# A minibinder for a Paenibacillus anti-anti-sigma factor

The target is an anti-anti-sigma factor from Paenibacillus.

Target sequence: MSSIMYDPQGNGKGIPIHYHSRPVGAYLYILLTGKLTYGYESRAKEGLRRAVRPAEGYMIDLSGLALIDSTGLGVLVHFVQTYCKDCRGVAVIVQDELMKELLAIAKLELLMPICESVQEAVQRLDEIGKGLEEGREE

Starting binder: SNVLEELEEEFEDLKEEAIEKLENGEMSLEEFFKKAEDLAKNFYEEKKKKGIEVSEIDVIFPLVKFILNFL

This is the structural model for those sequences.
């Protein structure tokens, strides 16, 4: 009760992260908007948990993000580990050159196809799924 | 698990060797992360050569996590 009177910092009401998801063929498309940065890791993971539905693969669209940092990239890595156990993969959709540079520096292309469009992401996920169906052993 | 711990120790050794050069500007982040990637690739090939079960993903996740923790 009285903690509301003692909250001078505010609680991040300026830039919440939002999620919009819809199916695209056998895949789930998830658009992220807002900021995916330090301090929002738990909320971002919870939001993605609520947005996710079973699919053969996922496309995470960063086009609506104002900002992402290494913590935000960690949320994407956690998404792959958590939700793509039996799936074709997770593709990232991004056009911003600075964000693409950050993804490349972090070597995220080793885990997730980095794409500029939904069409490209679908194509890349189809290619990965074909490889998995051909009986890759672990 | 012991395999992943071994890889993580190799990443920490690489970091220790590189930290002064990184701070002095004698090595770029790009060069450092390339060295980490090569370390992971060589680790994978070495274990596979010895018949130890390891997949590419088993070294790529630790590699990317190492890079992200450094950033």
């Amino acid at each position: 009760m009285s903690s509301i009177m003692y909250d001078p910092q505010g609680n991040g009401k300026g830039i919440p992260i939002h999620y919009h998801s819809r199916p695209v063929g056998a895949y789930l498309y998830i658009l992220l908007t807002g900021k995916l940065t330090y301090g929002y890791e738990s909320r971002a993971k919870e939001g993605l948990r609520r947005a996710v539905r079973p699919a053969e693969g996922y496309m995470i669209d960063l086009s609506g993000l104002a900002l992402i940092d290494s913590t935000g990239l960690g949320v994407l890595v956690h998404f792959v580990q958590t939700y793509c156990k039996d799936c074709r993969g997770v593709a990232v959709i991004v056009q911003d050159e600075l964000m693409k540079e950050l993804l490349a520096i972090a070597k995220l292309e080793l885990l997730m196809p980095i794409c500029e469009s939904v069409q490209e992401a679908v194509q890349r996920l189809d290619e990965i799924g074909k490889g998995l169906e051909e009986g890759r052993e672990e | 698990s012991n395999v992943l711990e071994e890889l993580e120790e190799e990443f920490e050794d690489l970091k220790e060797e590189a930290i002064e050069k990184l701070e002095n500007g004698e090595m770029s982040l790009e060069e450092f992360f390339k060295k980490a990637e090569d370390l992971a690739k060589n680790f994978y090939e070495e274990k596979k050569k010895k018949g130890i079960e390891v997949s590419e993903i088993d070294v790529i996740f630790p590699l990317v996590k190492f890079i992200l923790n450094f950033l």

All structures and effects described here come from a predictive model rather than measurement, and real binding may differ.

## F33D, S55R and I67L

This mutant is predicted to impair binding severely relative to its parent, the starting binder. In helix 2, F33 rests against target I105, whereas aspartate only grazes that region. L67 keeps the contacts of I67 with target A106 and K107, and loop position 55 makes no lasting contact with either side chain. Replacing a hydrophobic ring with a charge is the likeliest cause, though it is not tested alone.

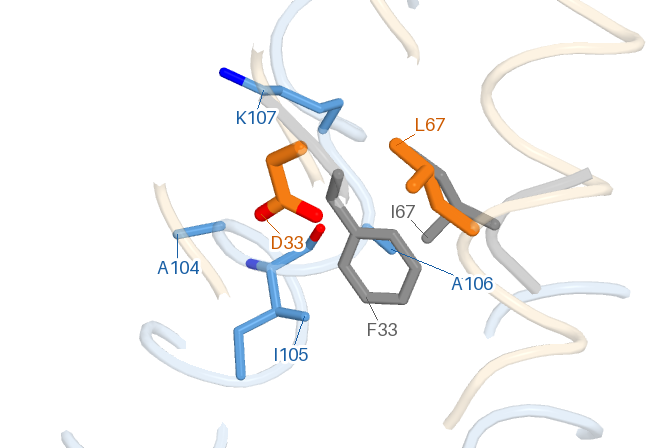
I67L and F33D near target A104, I105, A106 and K107, with old side chains gray, new ones orange and target residues blue. Throughout, dashed lines are the polar contacts of just the one model drawn; the text goes by what most predictions agree on, which may be fewer bonds.

## E53Q, F61Y and L71V

Computed binding goes down, and the parent stays. In helix 3, F61 lies against target V77, V80, Q81 and L111. Tyrosine gains a hydrogen bond to Q81 but loses V80 and L111, perhaps a poor exchange on a largely nonpolar surface. The terminal change, L71V, also shifts contact from target S70 to I105 and A106, so the cause is uncertain. Loop position 53 stays off the interface.

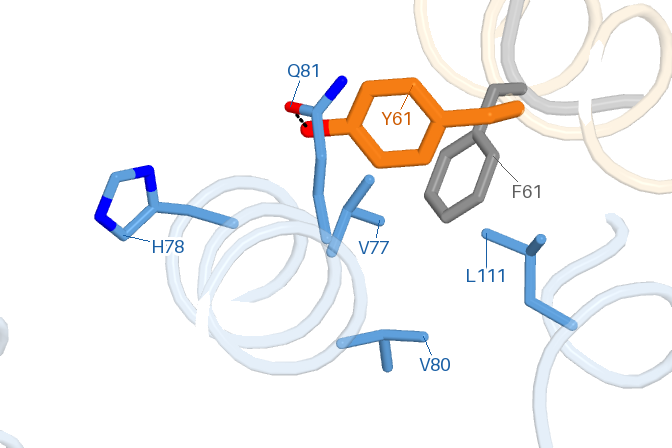
F61Y with target V77, H78, V80, Q81 and L111.

## F61I

This change is predicted to be helpful, and the mutant becomes the parent. Isoleucine keeps target Q81 and L111 while giving up V77 and V80, and binder V64 loses L111. However, binder I57 now reaches target K85 and L111, and binder D58 forms a salt bridge with K85. The smaller side chain may let the start of helix 3 settle closer to the target.

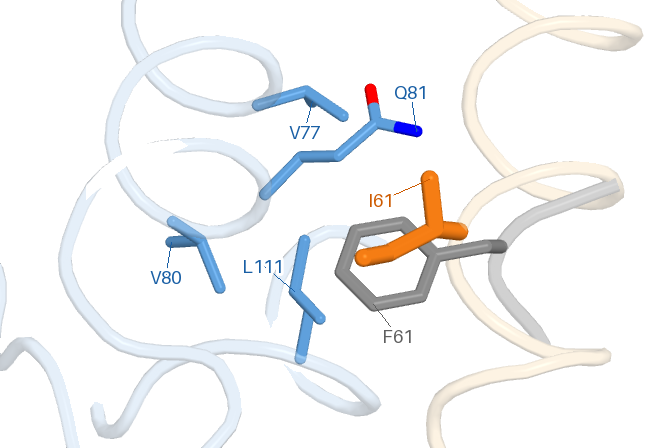
F61I with target V77, V80, Q81 and L111.

## E30R, K35E and I60F

Together these changes are predicted to improve binding, and all are carried forward. In helix 2, E30 has no stable partner, but arginine pairs with target E101 and leans on I105. F60 offers a broader nonpolar face to target L110 and L111, the leucines that I60 touches. Position 35 remains out of contact.

Elsewhere, binder I57 moves from target L111 to V80, binder V64 regains L111, and binder L71 gains target A106. Both the charge pairing and the larger ring could contribute, but neither is isolated.

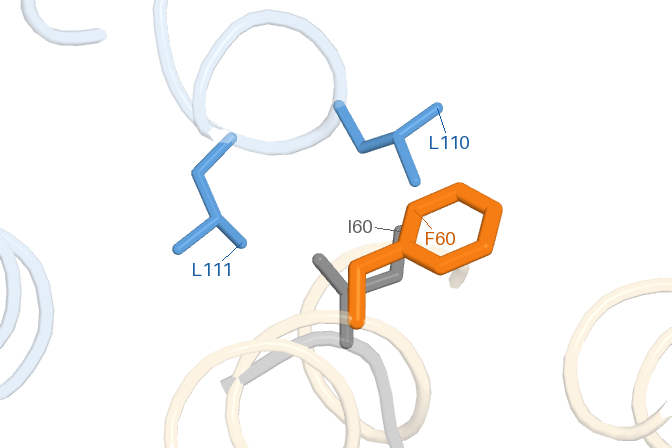
I60F with target L110 and L111.

## K34D

The change is predicted to be harmless but brings no gain, so it is not kept. K34, in helix 2, makes no lasting contact, while aspartate forms a salt bridge with target K107. That lysine already pairs with binder E37, which may leave little for another acid to add.

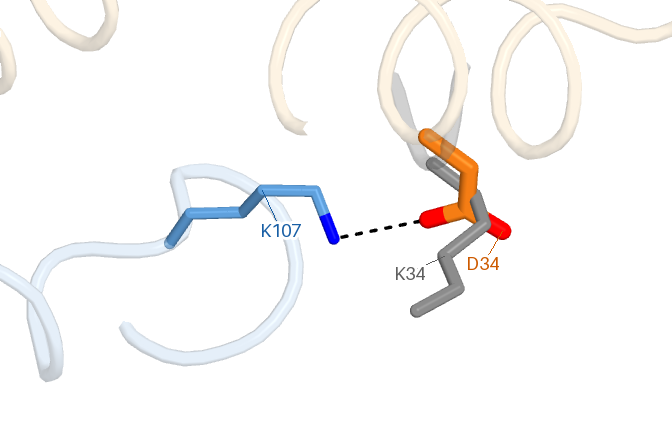
K34D with target K107.

## S55K

Computed binding holds about level, and the parent stays. Unlike serine, lysine reaches from this binder loop to form a salt bridge with target D86, while binder I57 loses target V80. The effects may cancel, or the charge pair may be worth little in competition with water.

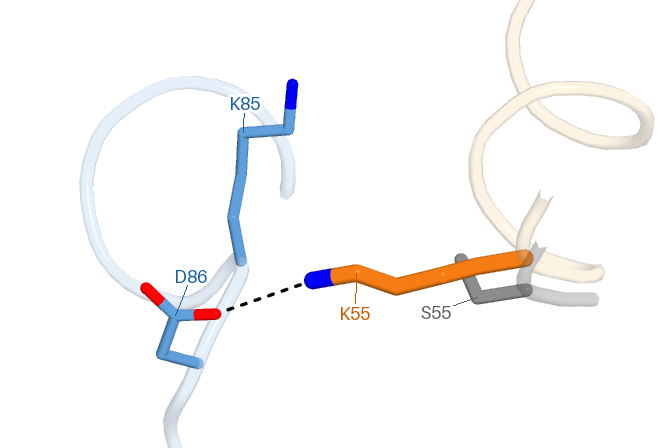
S55K with target K85 and D86.

## R30Y, F33Y and K65F

This mutant is predicted to be very harmful and is discarded. Y30 loses the arginine's contacts with target E101 and I105, although Y33 still meets I105. In helix 3, K65 lays its chain along target V77 and hydrogen-bonds to Q81. Phenylalanine touches V77 and G74 but cannot supply that bond.

Binder I57, F60 and L71 also lose nonpolar contacts, although L71 gains target S70. The missing polar interactions plausibly matter, but the changes cannot be weighed separately.

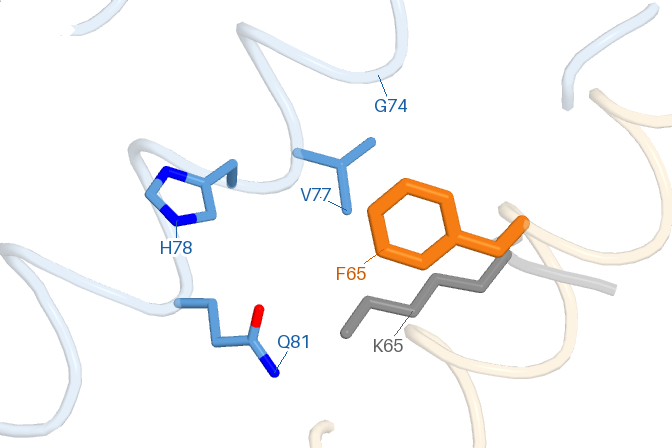
K65F with target G74, V77, H78 and Q81.

## L68E

Computed binding goes down sharply, so leucine is retained. Near the end of helix 3, L68 nestles against target S70 and L73. Glutamate merely brushes S70 and G74, and binder L71 loses target I105. This site appears to need a nonpolar group, since it offers no positive partner to compensate a carboxylate for shedding water.

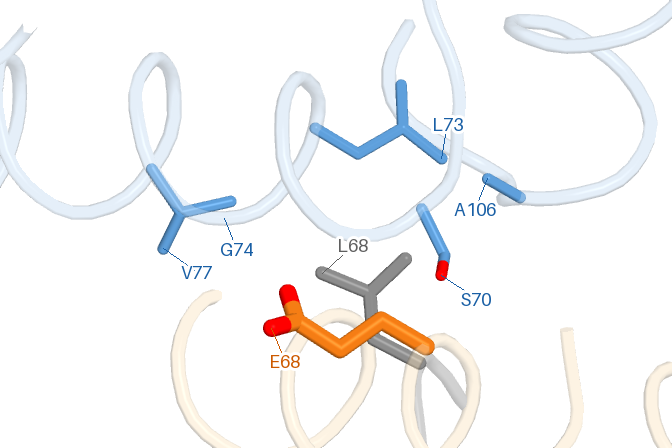
L68E with target S70, L73, G74, V77 and A106.

## L63W

Tryptophan here is predicted to impair binding greatly and is rejected. L63, in helix 3, only skims target L110, yet the mutant has no reliably modelled placement on the target. The bulky ring might crowd the interface or disturb the binder's own core; the contacts do not settle which.

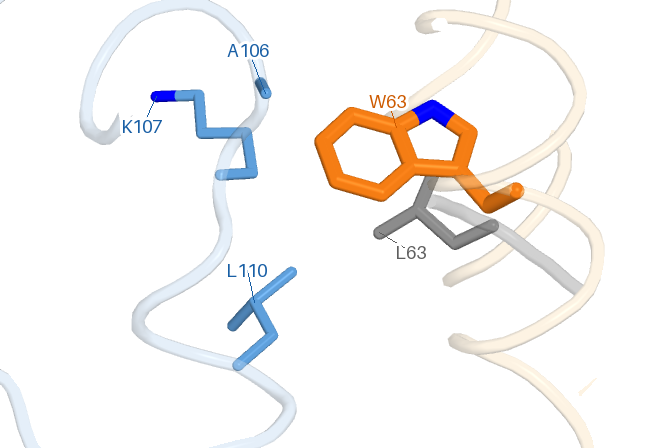
L63W with target A106, K107 and L110.

## I57Q

This change is predicted to be harmless, with no advantage over the parent, which stays. I57, early in helix 3, sits against target V80, and glutamine makes only a glancing contact there. Close nonpolar contact at this position therefore seems dispensable.

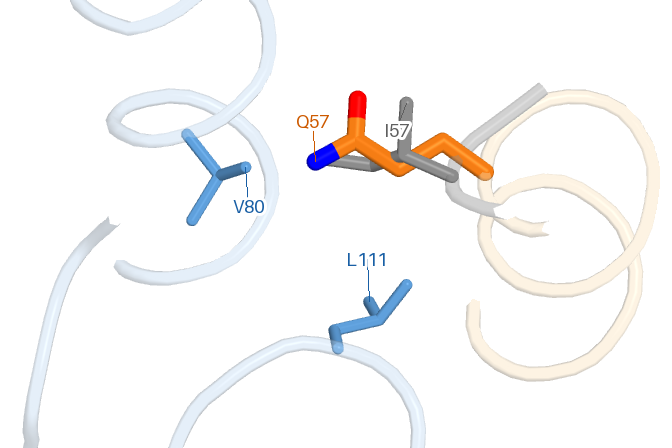
I57Q with target V80 and L111.

## E37L

A large drop in computed binding follows, and glutamate is retained. From helix 2, E37 lies against target K107 and L110 and forms a salt bridge with K107. Leucine loses the bridge and scarcely reaches L110. Binder V64 gains K107, but binder F60 loses target L111. Glutamate probably suits this mixed surface because it provides both a short hydrocarbon stretch and a complementary charge.

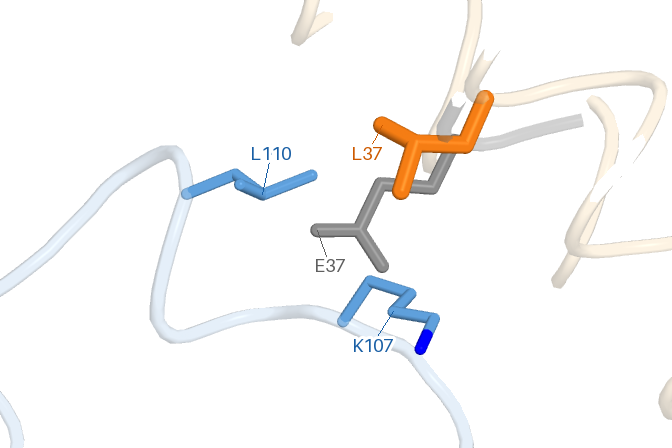
E37L with target K107 and L110.

## K49R

Computed binding is essentially unchanged, and the mutant is not kept. Neither side chain at this helix 2 position engages the target, and the positive charge is conserved, so little effect is expected.

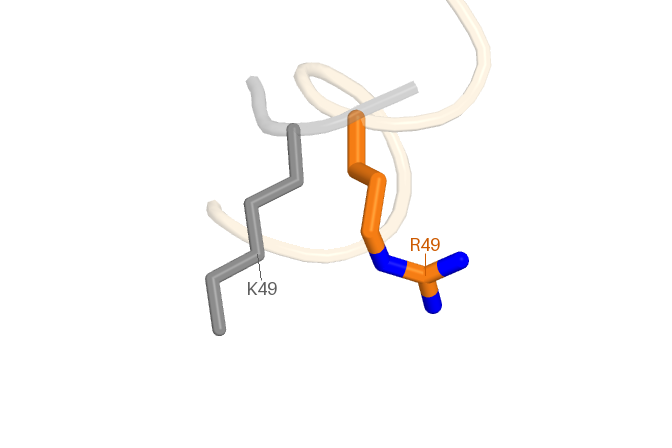
K49R, with no target residue near enough to be drawn.

## R30F, F60I and L68W

The combination is predicted to be strongly harmful, and the parent stays. In the parent, R30 meets target E101 and I105, F60 covers target L110 and L111, and L68 fits against target S70 and L73. The mutant's binding arrangement is too uncertain to assign contacts. Losing the charge at 30 or overfilling the site at 68 could be responsible. F60I restores a residue compatible with earlier complexes, so it seems unlikely to be the sole cause.

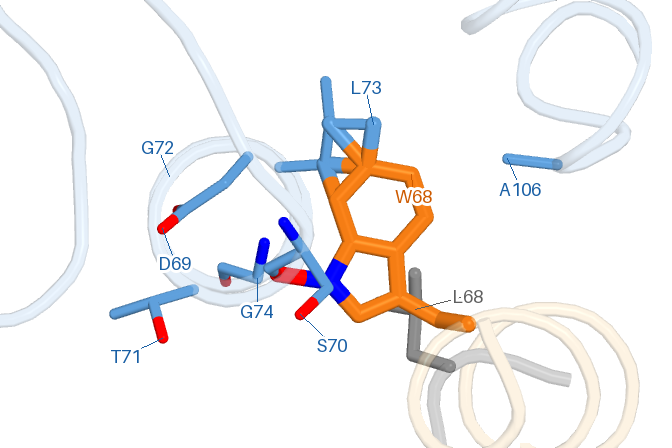
L68W with target D69, S70, T71, G72, L73, G74 and A106.

## I67V

Shortening this helix 3 side chain is predicted to be harmless, without a gain, so isoleucine stays. I67 contacts target A106 and K107. Valine keeps only A106, but binder V64 picks up K107, which may compensate.

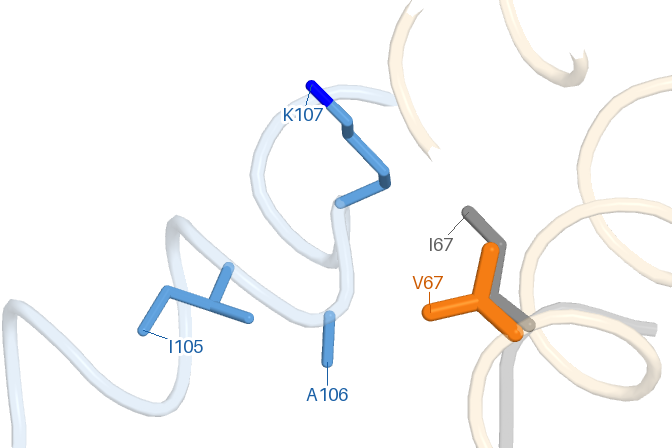
I67V with target I105, A106 and K107.

## P62V

Computed binding goes up, and this mutant becomes the parent. Neither residue makes lasting contact with the target, so direct contacts do not explain the gain. Proline lacks the backbone NH needed for helical hydrogen bonding, and replacing it may steady helix 3, which carries much of the interface.

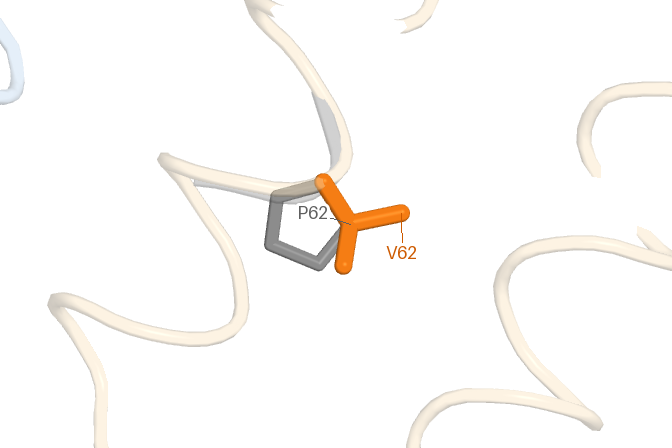
P62V, with no target residue near enough to be drawn.

## L4P, L7V and K65N

These changes are predicted to impair binding substantially, and none is kept. The shorter N65 loses the lysine's hydrogen bond to target Q81 and hardly reaches V77. Binder E37 lies less closely against target K107, and binder F60 loses target L111. Positions 4 and 7 are away from the interface, but proline and valine could destabilize helix 1, so K65N cannot take all the blame.

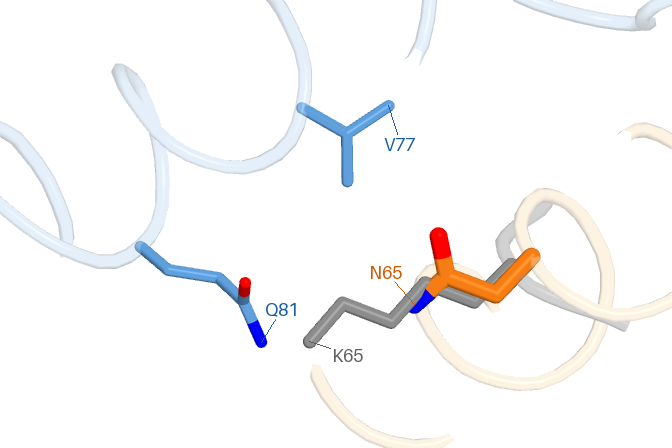
K65N with target V77 and Q81.

## R30F, D58Y and L71Y

Computed binding goes down steeply, leaving the parent in place. The changes remove the charges that pair R30 with target E101 and D58 with target K85, and put a larger ring where L71 meets target I105 and A106. No dependable complex is predicted. Lost charge pairing is a reasonable explanation, though crowding at the binder's terminus is also possible.

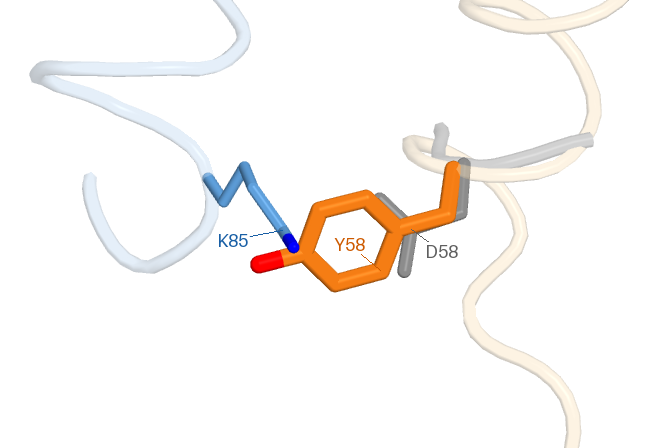
D58Y with target K85, the mutant overlaid on the parent's pose.

## The resulting binder

The best design carries E30R, K35E, I60F, F61I and P62V. Its computed binding is far above that of the starting binder, and its interface is predicted with confidence.

Final binder: SNVLEELEEEFEDLKEEAIEKLENGEMSLREFFKEAEDLAKNFYEEKKKKGIEVSEIDVFIVLVKFILNFL

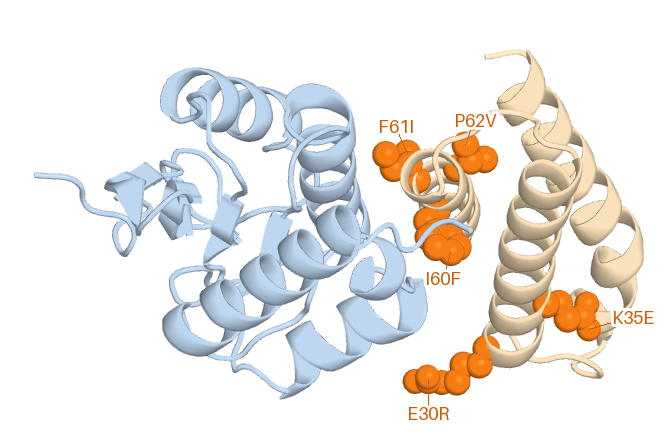
The final complex, with the target pale blue, the binder pale orange and side chains that differ from the start as orange spheres.

## What the target wants

The predictions favor a nonpolar face on binder helix 3. F60 covers target L110 and L111; I61, preferred to phenylalanine, meets target V77, Q81 and L111; and V64 contacts target K107, L108 and L111. Position 67 accepts isoleucine or valine beside target A106, while L68 fits against target S70 and L73. Binder F33 and L71 add nonpolar contact with target I105.

Around this face, the predictions favor complementary polar groups. The clearest case is binder E37 with target K107. Binder R30 with target E101, binder D58 with target K85, and binder K65 with target Q81 also appear useful, although these residues are only changed in combinations. Additional salt bridges from binder positions 34 and 55 bring no predicted gain.

In the binder, the predictions argue against proline at 62, tryptophan at 63, glutamate at 68 and leucine at 37. Less certainly, they disfavor an acid at 33 and aromatic rings in place of the charged residues at 30, 58 and 65.